The target is UPF0235 protein OCAR_4310/OCA5_c02140.

Target sequence: MTDPWRYATHGVMVAVRVTPRGGRDAVDGIEMLANGKSVVKVRVRVAAEGGEANRAVTELFAGLLRVPKSKVKVASGVTSRIKQIAIEGDPKQLGEALKAATSIES

Starting binder sequence: GQEEEEDPDEDDDEDQESYAEQFFEYLQQAEEAMKRIIEERSKNMSEEERRKLEARVGRIAHRAWNVFWAFLKLMNEAQ

Modelled complex:
């Protein structure tokens, strides 16, 4: 199983699928796509359009990974439910936090 | 379920890389190349010379990644 994130010296790039109007902002684990790639499943309370979904996603990851909001950016998919989220920080710590947040069987 | 219409995979952009993703990947490849160059050159260096080279290359990589993150910030503000 391939993690849905890629490591860099100063951060990670995370593939996510965003479900709007999901009741609360949350990470729901990892989903395998038909093409063999995986994504982090994310729910946000807001509608998909406008900047609110992107802001909700970036704030969610900032909280989960304990990094400042300014270190979390949408790198691609600004208007798409499939997004790439770039997160600046220590890649080892970020990767461990992502594994914890996505592999917990709640 | 109407499955008779062949619905082409409209998620073709799932494999599409944005310019930001390409930039990220190019930086990763550049770092890999620099690591390989350092490994080859450091075989003939003292440990002090190797440490100094690694530190200088690390500072260059750090600056390059800072440019990338700043560029992403600009792109997100423009949208």
């Amino acid at each position: 199983m391939t993690d849905p994130w890629r490591y860099a010296t100063h951060g990670v790039m995370v593939a996510v699928r965003v479900t709007p109007r999901g009741g609360r902002d949350a990470v729901d684990g990892i989903e395998m796509l038909a093409n063999g790639k995986s994504v982090v499943k994310v729910r946000v309370r807001v509608a998909a359009e406008g900047g609110e979904a992107n802001r909700a996603v970036t704030e969610l990851f900032a909280g989960l990974l304990r990094v400042p909001k300014s270190k979390v950016k949408v790198a691609s998919g600004v208007t798409s439910r499939i997004k790439q989220i770039a997160i600046e920080g220590d890649p080892k710590q970020l990767g461990e936090a992502l594994k914890a947040a996505t592999s917990i069987e709640s | 379920g109407q499955e008779e219409e062949e619905d082409p995979d409209e998620d073709d952009d799932e494999d599409q890389e944005s310019y930001a993703e390409q930039f990220f990947e190019y930086l990763q490849q550049a770092e890999e190349a620099m690591k390989r160059i350092i490994e080859e050159r450091s075989k003939n260096m003292s440990e002090e010379e190797r440490r100094k080279l690694e530190a200088r290359v690390g500072r260059i990589a750090h600056r390059a990644w800072n440019v990338f993150w700043a560029f992403l910030k600009l792109m997100n503000e423009a949208q």

All structures and binding outcomes described here came from a predictive model, and none was measured.

## Variant 1

E21H/Q28D, in the binder's first helix, was predicted to be neutral. The model could not place the starting design reliably on the target, and moving an acidic group from position 21 to 28 did not change that. The starting design remained the current lead.

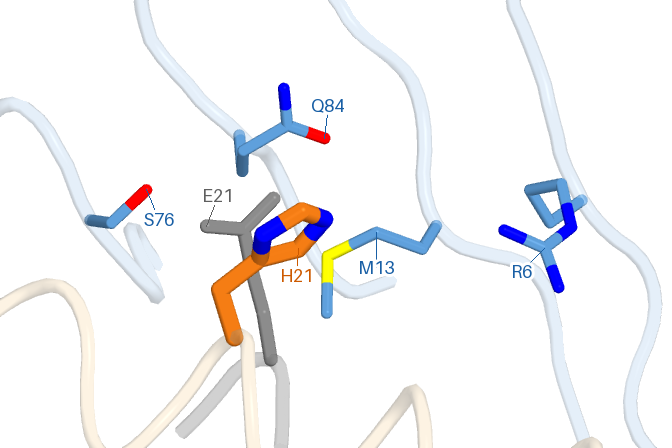
E21H near target R6, M13, S76 and Q84, with the old side chain in gray, the new one in orange and target residues in blue. Throughout, dashed lines are the polar contacts of just the one model drawn; the text follows the consensus of the predictions, so the two can differ.

## Variant 2

E21Y/F24Q/E31R/L72V gave a poorer predicted binder and was discarded. The swaps reduced hydrophobic bulk at binder positions 24 and 72 and reversed the charge at 31, but with neither design reliably docked, contacts could not explain the decline.

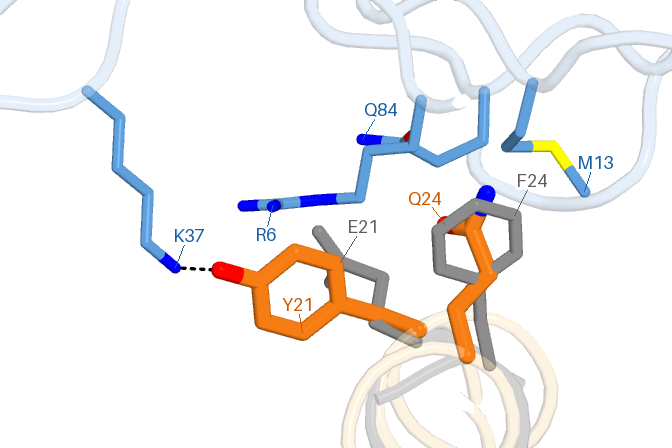
F24Q and E21Y near target R6, M13, K37 and Q84, with the old binder overlaid on the new pose.

## Variant 3

H62Y/W65K, in the second helix, left predicted affinity about the same. Introducing a tyrosine and trading a large indole for a flexible, charged side chain still produced no well-defined complex. Neither swap was kept.

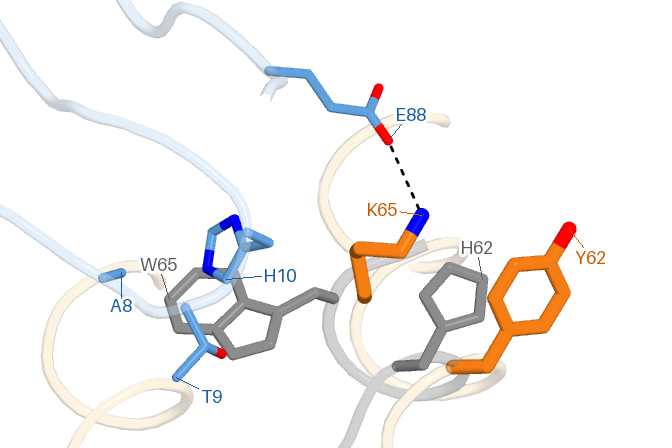
W65K and H62Y near target A8, T9, H10 and E88.

## Variant 4

E31D/H62K was predicted to boost binding and became the current lead. The binder now adopted a defined pose, with D31 in the first helix hydrogen-bonding to target T9 and K62 in the second grazing target H10. The shorter carboxylate may have suited the threonine in this target loop, although the swaps were not tested separately.

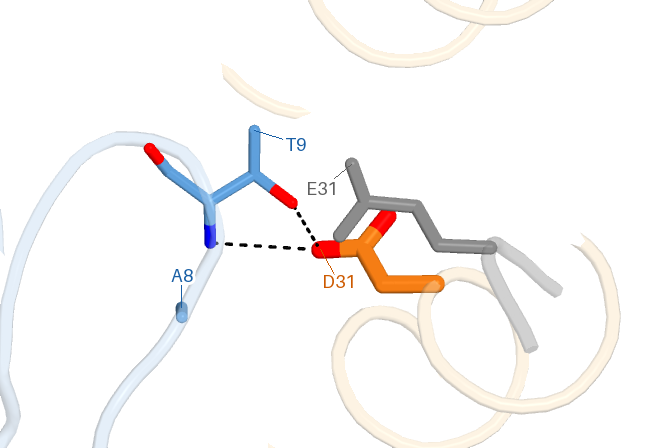
E31D beside target A8 and T9.

## Variant 5

With K73F/N76Y, predicted affinity decreased, and the lead was retained. Binder K73 and N76 had both rested against target K73, and N76 had hydrogen-bonded to the backbone of target V74. The variant lost its defined pose. Two bulky rings may have fitted poorly along this strand, where a small amide could reach the backbone.

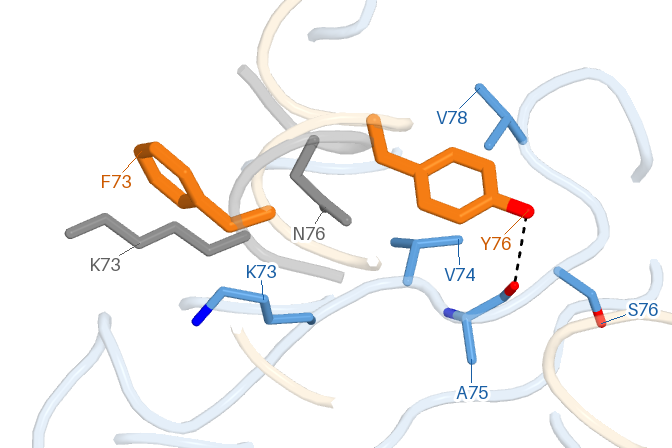
N76Y and K73F beside target K73, V74, A75, S76 and V78.

## Variant 6

The model found E10D/E25M about as likely to bind as the current lead, and it was not adopted. Binder position 10 had no persistent target contact with either acid. E25 had packed against target R6, whereas methionine only brushed it, suggesting that this contact contributed little at this stage.

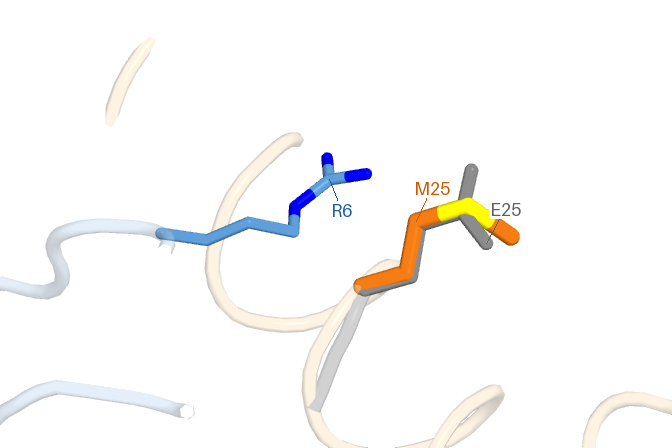
E25M beside target R6.

## Variant 7

E10F/E21Q had no clear effect on predicted binding and was set aside. In a shifted pose, binder F10 reached target L33 and binder W69 gained contact with target G11. Q21 kept the packing that E21 had made against target Q84 but lost the hydrogen bond and packing with target S76. Gains and losses may have cancelled.

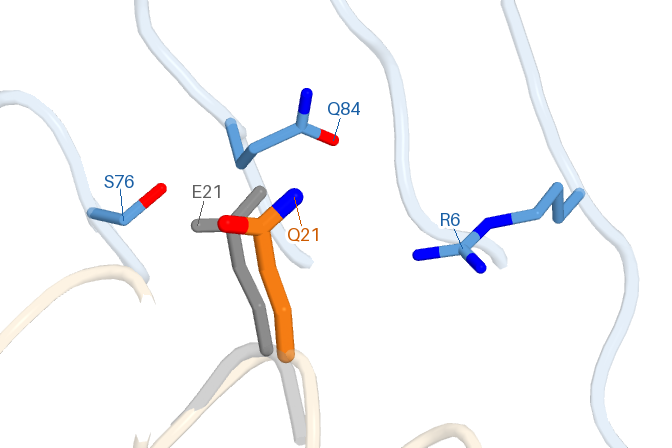
E21Q near target R6, S76 and Q84.

## Variant 8

The single swap A61S was predicted to be beneficial and was carried forward. Alanine at this second-helix position had made no lasting target contact, but serine hydrogen-bonded to target H10, and binder F68 gained packing against target A86. The hydroxyl probably helped by giving the histidine a polar partner while adding little bulk.

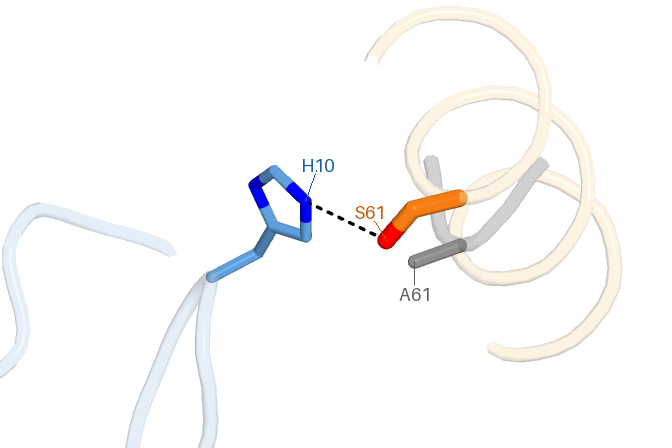
A61S beside target H10.

## Variant 9

E32A/W69M was a better predicted binder and became the current lead. Binder position 32 stayed clear of the target. W69 had lain against target A86, I87 and E88, whereas the more flexible M69 packed against target K71 and K73, whose aliphatic stems can accommodate methionine.

Elsewhere, binder F24 gained packing with target Y7, D31 a hydrogen bond to the target T9 backbone, and K62 closer contact with target H10. Binder E21 lost its bond to target S76, W65 its packing with target A8, and K73 most of its contact with target K73. W69M may have reseated the helices, but a contribution from E32A could not be excluded.

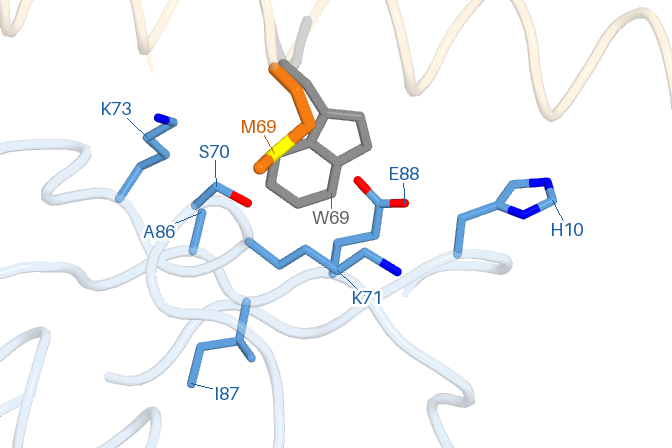
W69M among target H10, S70, K71, K73, A86, I87 and E88.

## Variant 10

S18A/F24Y/L72M/K73E was predicted to diminish binding sharply and was rejected. Binder position 18 remained out of contact, M72 packed against target K73 and A75 as leucine had, and E73 formed a salt bridge with target K73. Y24 kept the packing of F24 against target R6, A8, V12 and M13, lost Y7, and hydrogen-bonded to the backbone of R6, A8 and M13.

These added polar contacts did not explain the decline. Burying a hydroxyl at a site suited to phenylalanine may have been costly, but no swap was isolated.

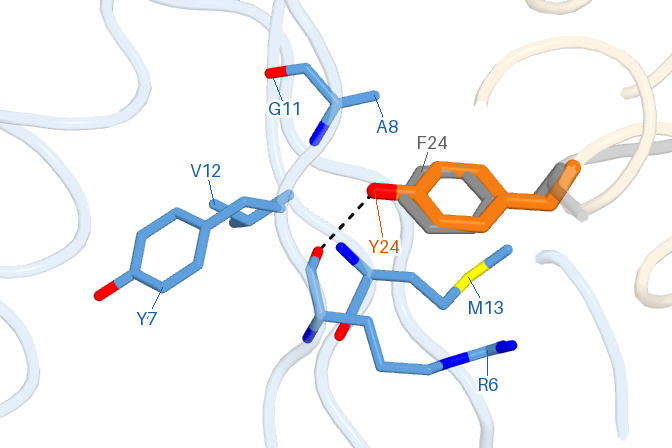
F24Y among target R6, Y7, A8, G11, V12 and M13.

## Variant 11

F68V alone made the binder far less likely to bind, by the model, and was not kept. The F68 ring in the second helix had covered target A86, but valine made no stable target contact. Binder D31 also lost its hydrogen bond to the target T9 backbone. Valine was probably too short to fill this space, and its branched side chain is also less favorable in a helix.

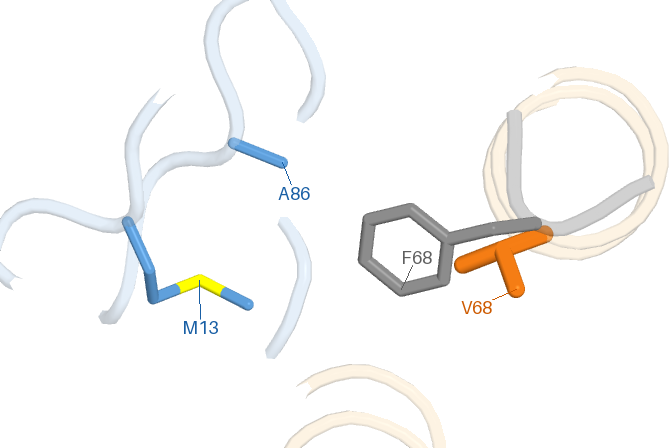
F68V near target M13 and A86.

## Variant 12

I60R/K73S was predicted to be neutral, so the lead stood. Binder position 60 did not engage the target with either residue. S73 hydrogen-bonded to target K73, which the binder's lysine had only grazed, and binder Q28 gained packing with target A8. These gains were possibly offset as binder D31 lost its bond to the target T9 backbone and M69 its contact with target K73.

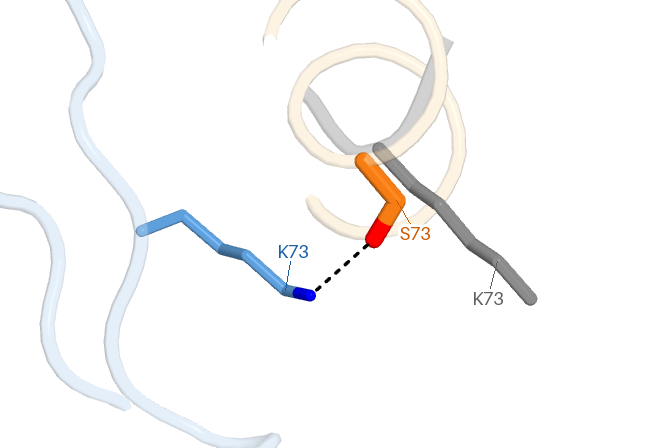
Binder swap K73S beside target K73.

## Variant 13

Predicted affinity was essentially unchanged by P8A, which was not adopted. Neither proline nor alanine at this site near the binder's N-terminus made a consistent target contact, so the interface appeared indifferent to the swap.

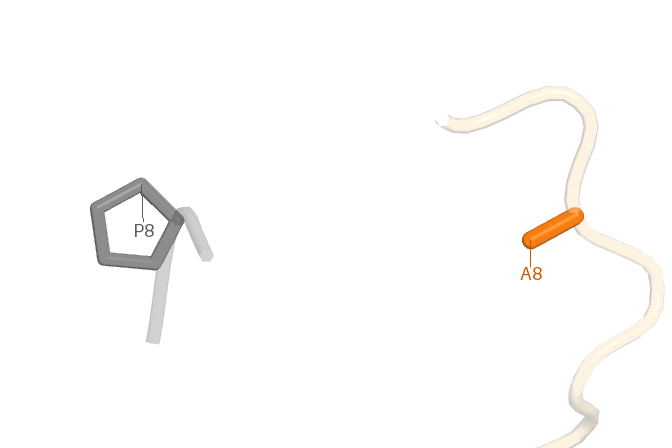
P8A, with the old binder overlaid on the new pose and no target residue close enough to show.

## Variant 14

Y19R/K73S was neither a better nor a poorer predicted binder and did not replace the lead. Binder position 19 remained off the interface. S73 again hydrogen-bonded to target K73, while binder E21 regained its bond to target S76 and F24 lost contact with target Y7. Replacing a like-charged pair with a hydrogen bond again brought no evident net benefit.

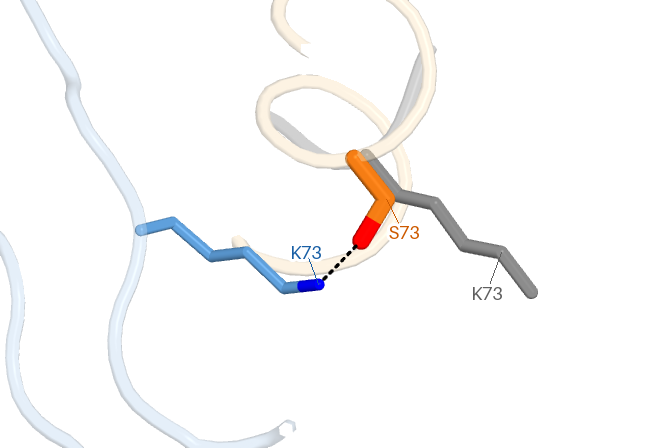
Binder swap K73S next to target K73.

## Variant 15

For E21M/F71V, the predicted effect was neutral, and neither swap was retained. Binder E21 had packed only against target Q84, whereas methionine also reached M13 and S76. Position 71 stayed out of contact. Binder F68, K73 and N76 gained packing with target M13, K73 and V74, respectively, but binder A20 lost target A75 and F24 lost target Y7. Packing thus seemed to be redistributed more than improved.

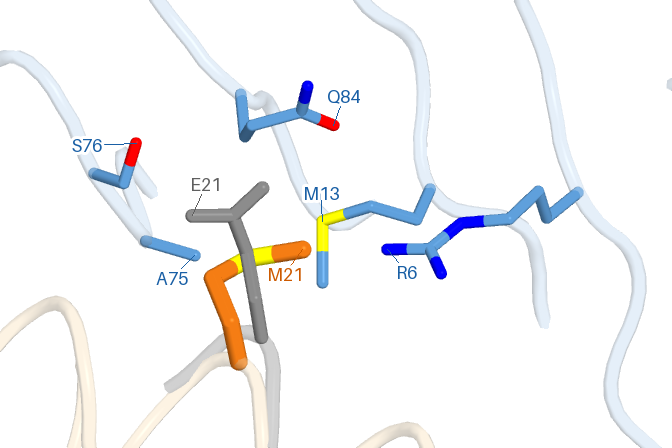
E21M among target R6, M13, A75, S76 and Q84.

## Variant 16

E21L/F68W also left predicted binding about level, and the lead was unchanged. Binder L21 reached target M13, S76 and Q84, as methionine had. W68 kept target A86 covered and extended to M13, consistent with a need for a large side chain there.

Binder Q28 gained a hydrogen bond to target R6, and binder K73 and N76 gained packing with target K73 and V74. In exchange, binder A20 lost target A75, and F24 lost target Y7 and V12.

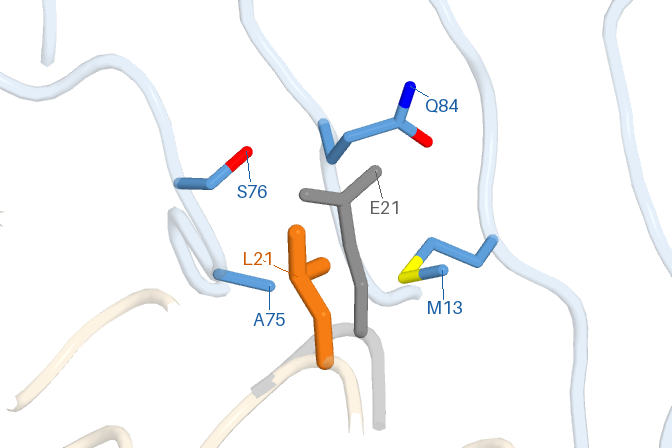
E21L among target M13, A75, S76 and Q84.

## Variant 17

Predicted affinity increased with D13L/E21M/G58H/K73S, and all four swaps were kept. Binder D13 had made no sustained contact, but leucine packed against the hydrophobic target V78. H58 packed against target H10, which glycine had scarcely reached. M21 again spanned target M13, S76 and Q84, and S73 bonded to target K73.

Binder D31, M75 and N76 gained packing with target T9, A75 and V74, respectively, while binder A20 lost target A75 and F24 lost target Y7 and V12. Because E21M and K73S had appeared in neutral variants, the new packing at positions 13 and 58 was a plausible source of the gain, though the combination may have been required.

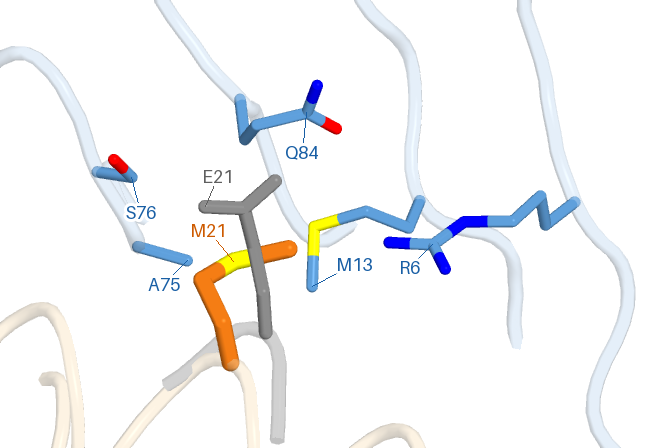
E21M surrounded by target R6, M13, A75, S76 and Q84.

## Final design and target preferences

Variant 17 was the best design overall. It was a far better predicted binder than the starting design, with a confidently modelled interface.

Final binder sequence: GQEEEEDPDEDDLEDQESYAMQFFEYLQQADAAMKRIIEERSKNMSEEERRKLEARVHRISKRAWNVFMAFLSLMNEAQ

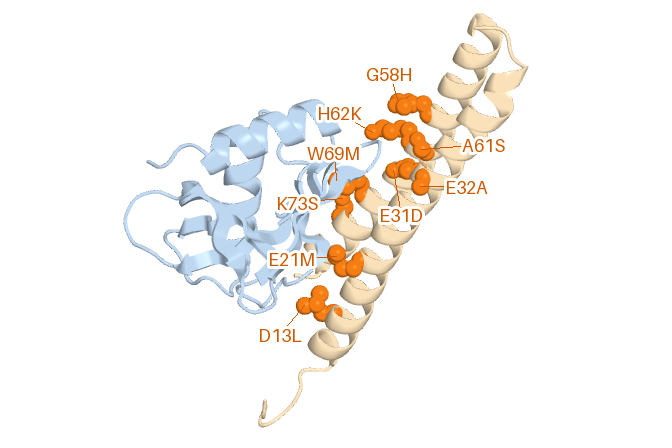
The final complex, with the target in pale blue, the binder in pale orange and side chains that differ from the start as orange spheres.

The predictions favored two helices laid across the target's strands, with hydrophobic side chains at the center. A large aromatic at binder position 68, over target A86, had the clearest support. Around it, binder F24 packed against target R6, A8 and M13, M21 against M13, S76 and Q84, M69 against K71 and K73, and L72 against K73 and A75. Binder L13 extended the interface to target V78.

At the target's T9–H10 loop, the predictions favored polar partners: a short acid at binder position 31 for T9 and a small hydroxyl at 61 for H10, the latter supported by a single swap. Binder H58, K62 and W65 also packed against H10, with K62 forming a salt bridge and W65 a hydrogen bond to target E88. Elsewhere, binder E25 paired with target R6, and S73 bonded to target K73. Binder E17, Q28 and N76 hydrogen-bonded to the target backbone at G77/V78, Y7 and V74, respectively.

The predictions most clearly disfavored shrinking binder F68 to valine. They also argued against paired aromatics at 73 and 76 and against the combination containing Y24 and E73, although individual responsibility was unresolved. Swaps that stayed off the interface showed no clear benefit, and extra hydrogen bonds or salt bridges did not by themselves ensure higher predicted affinity.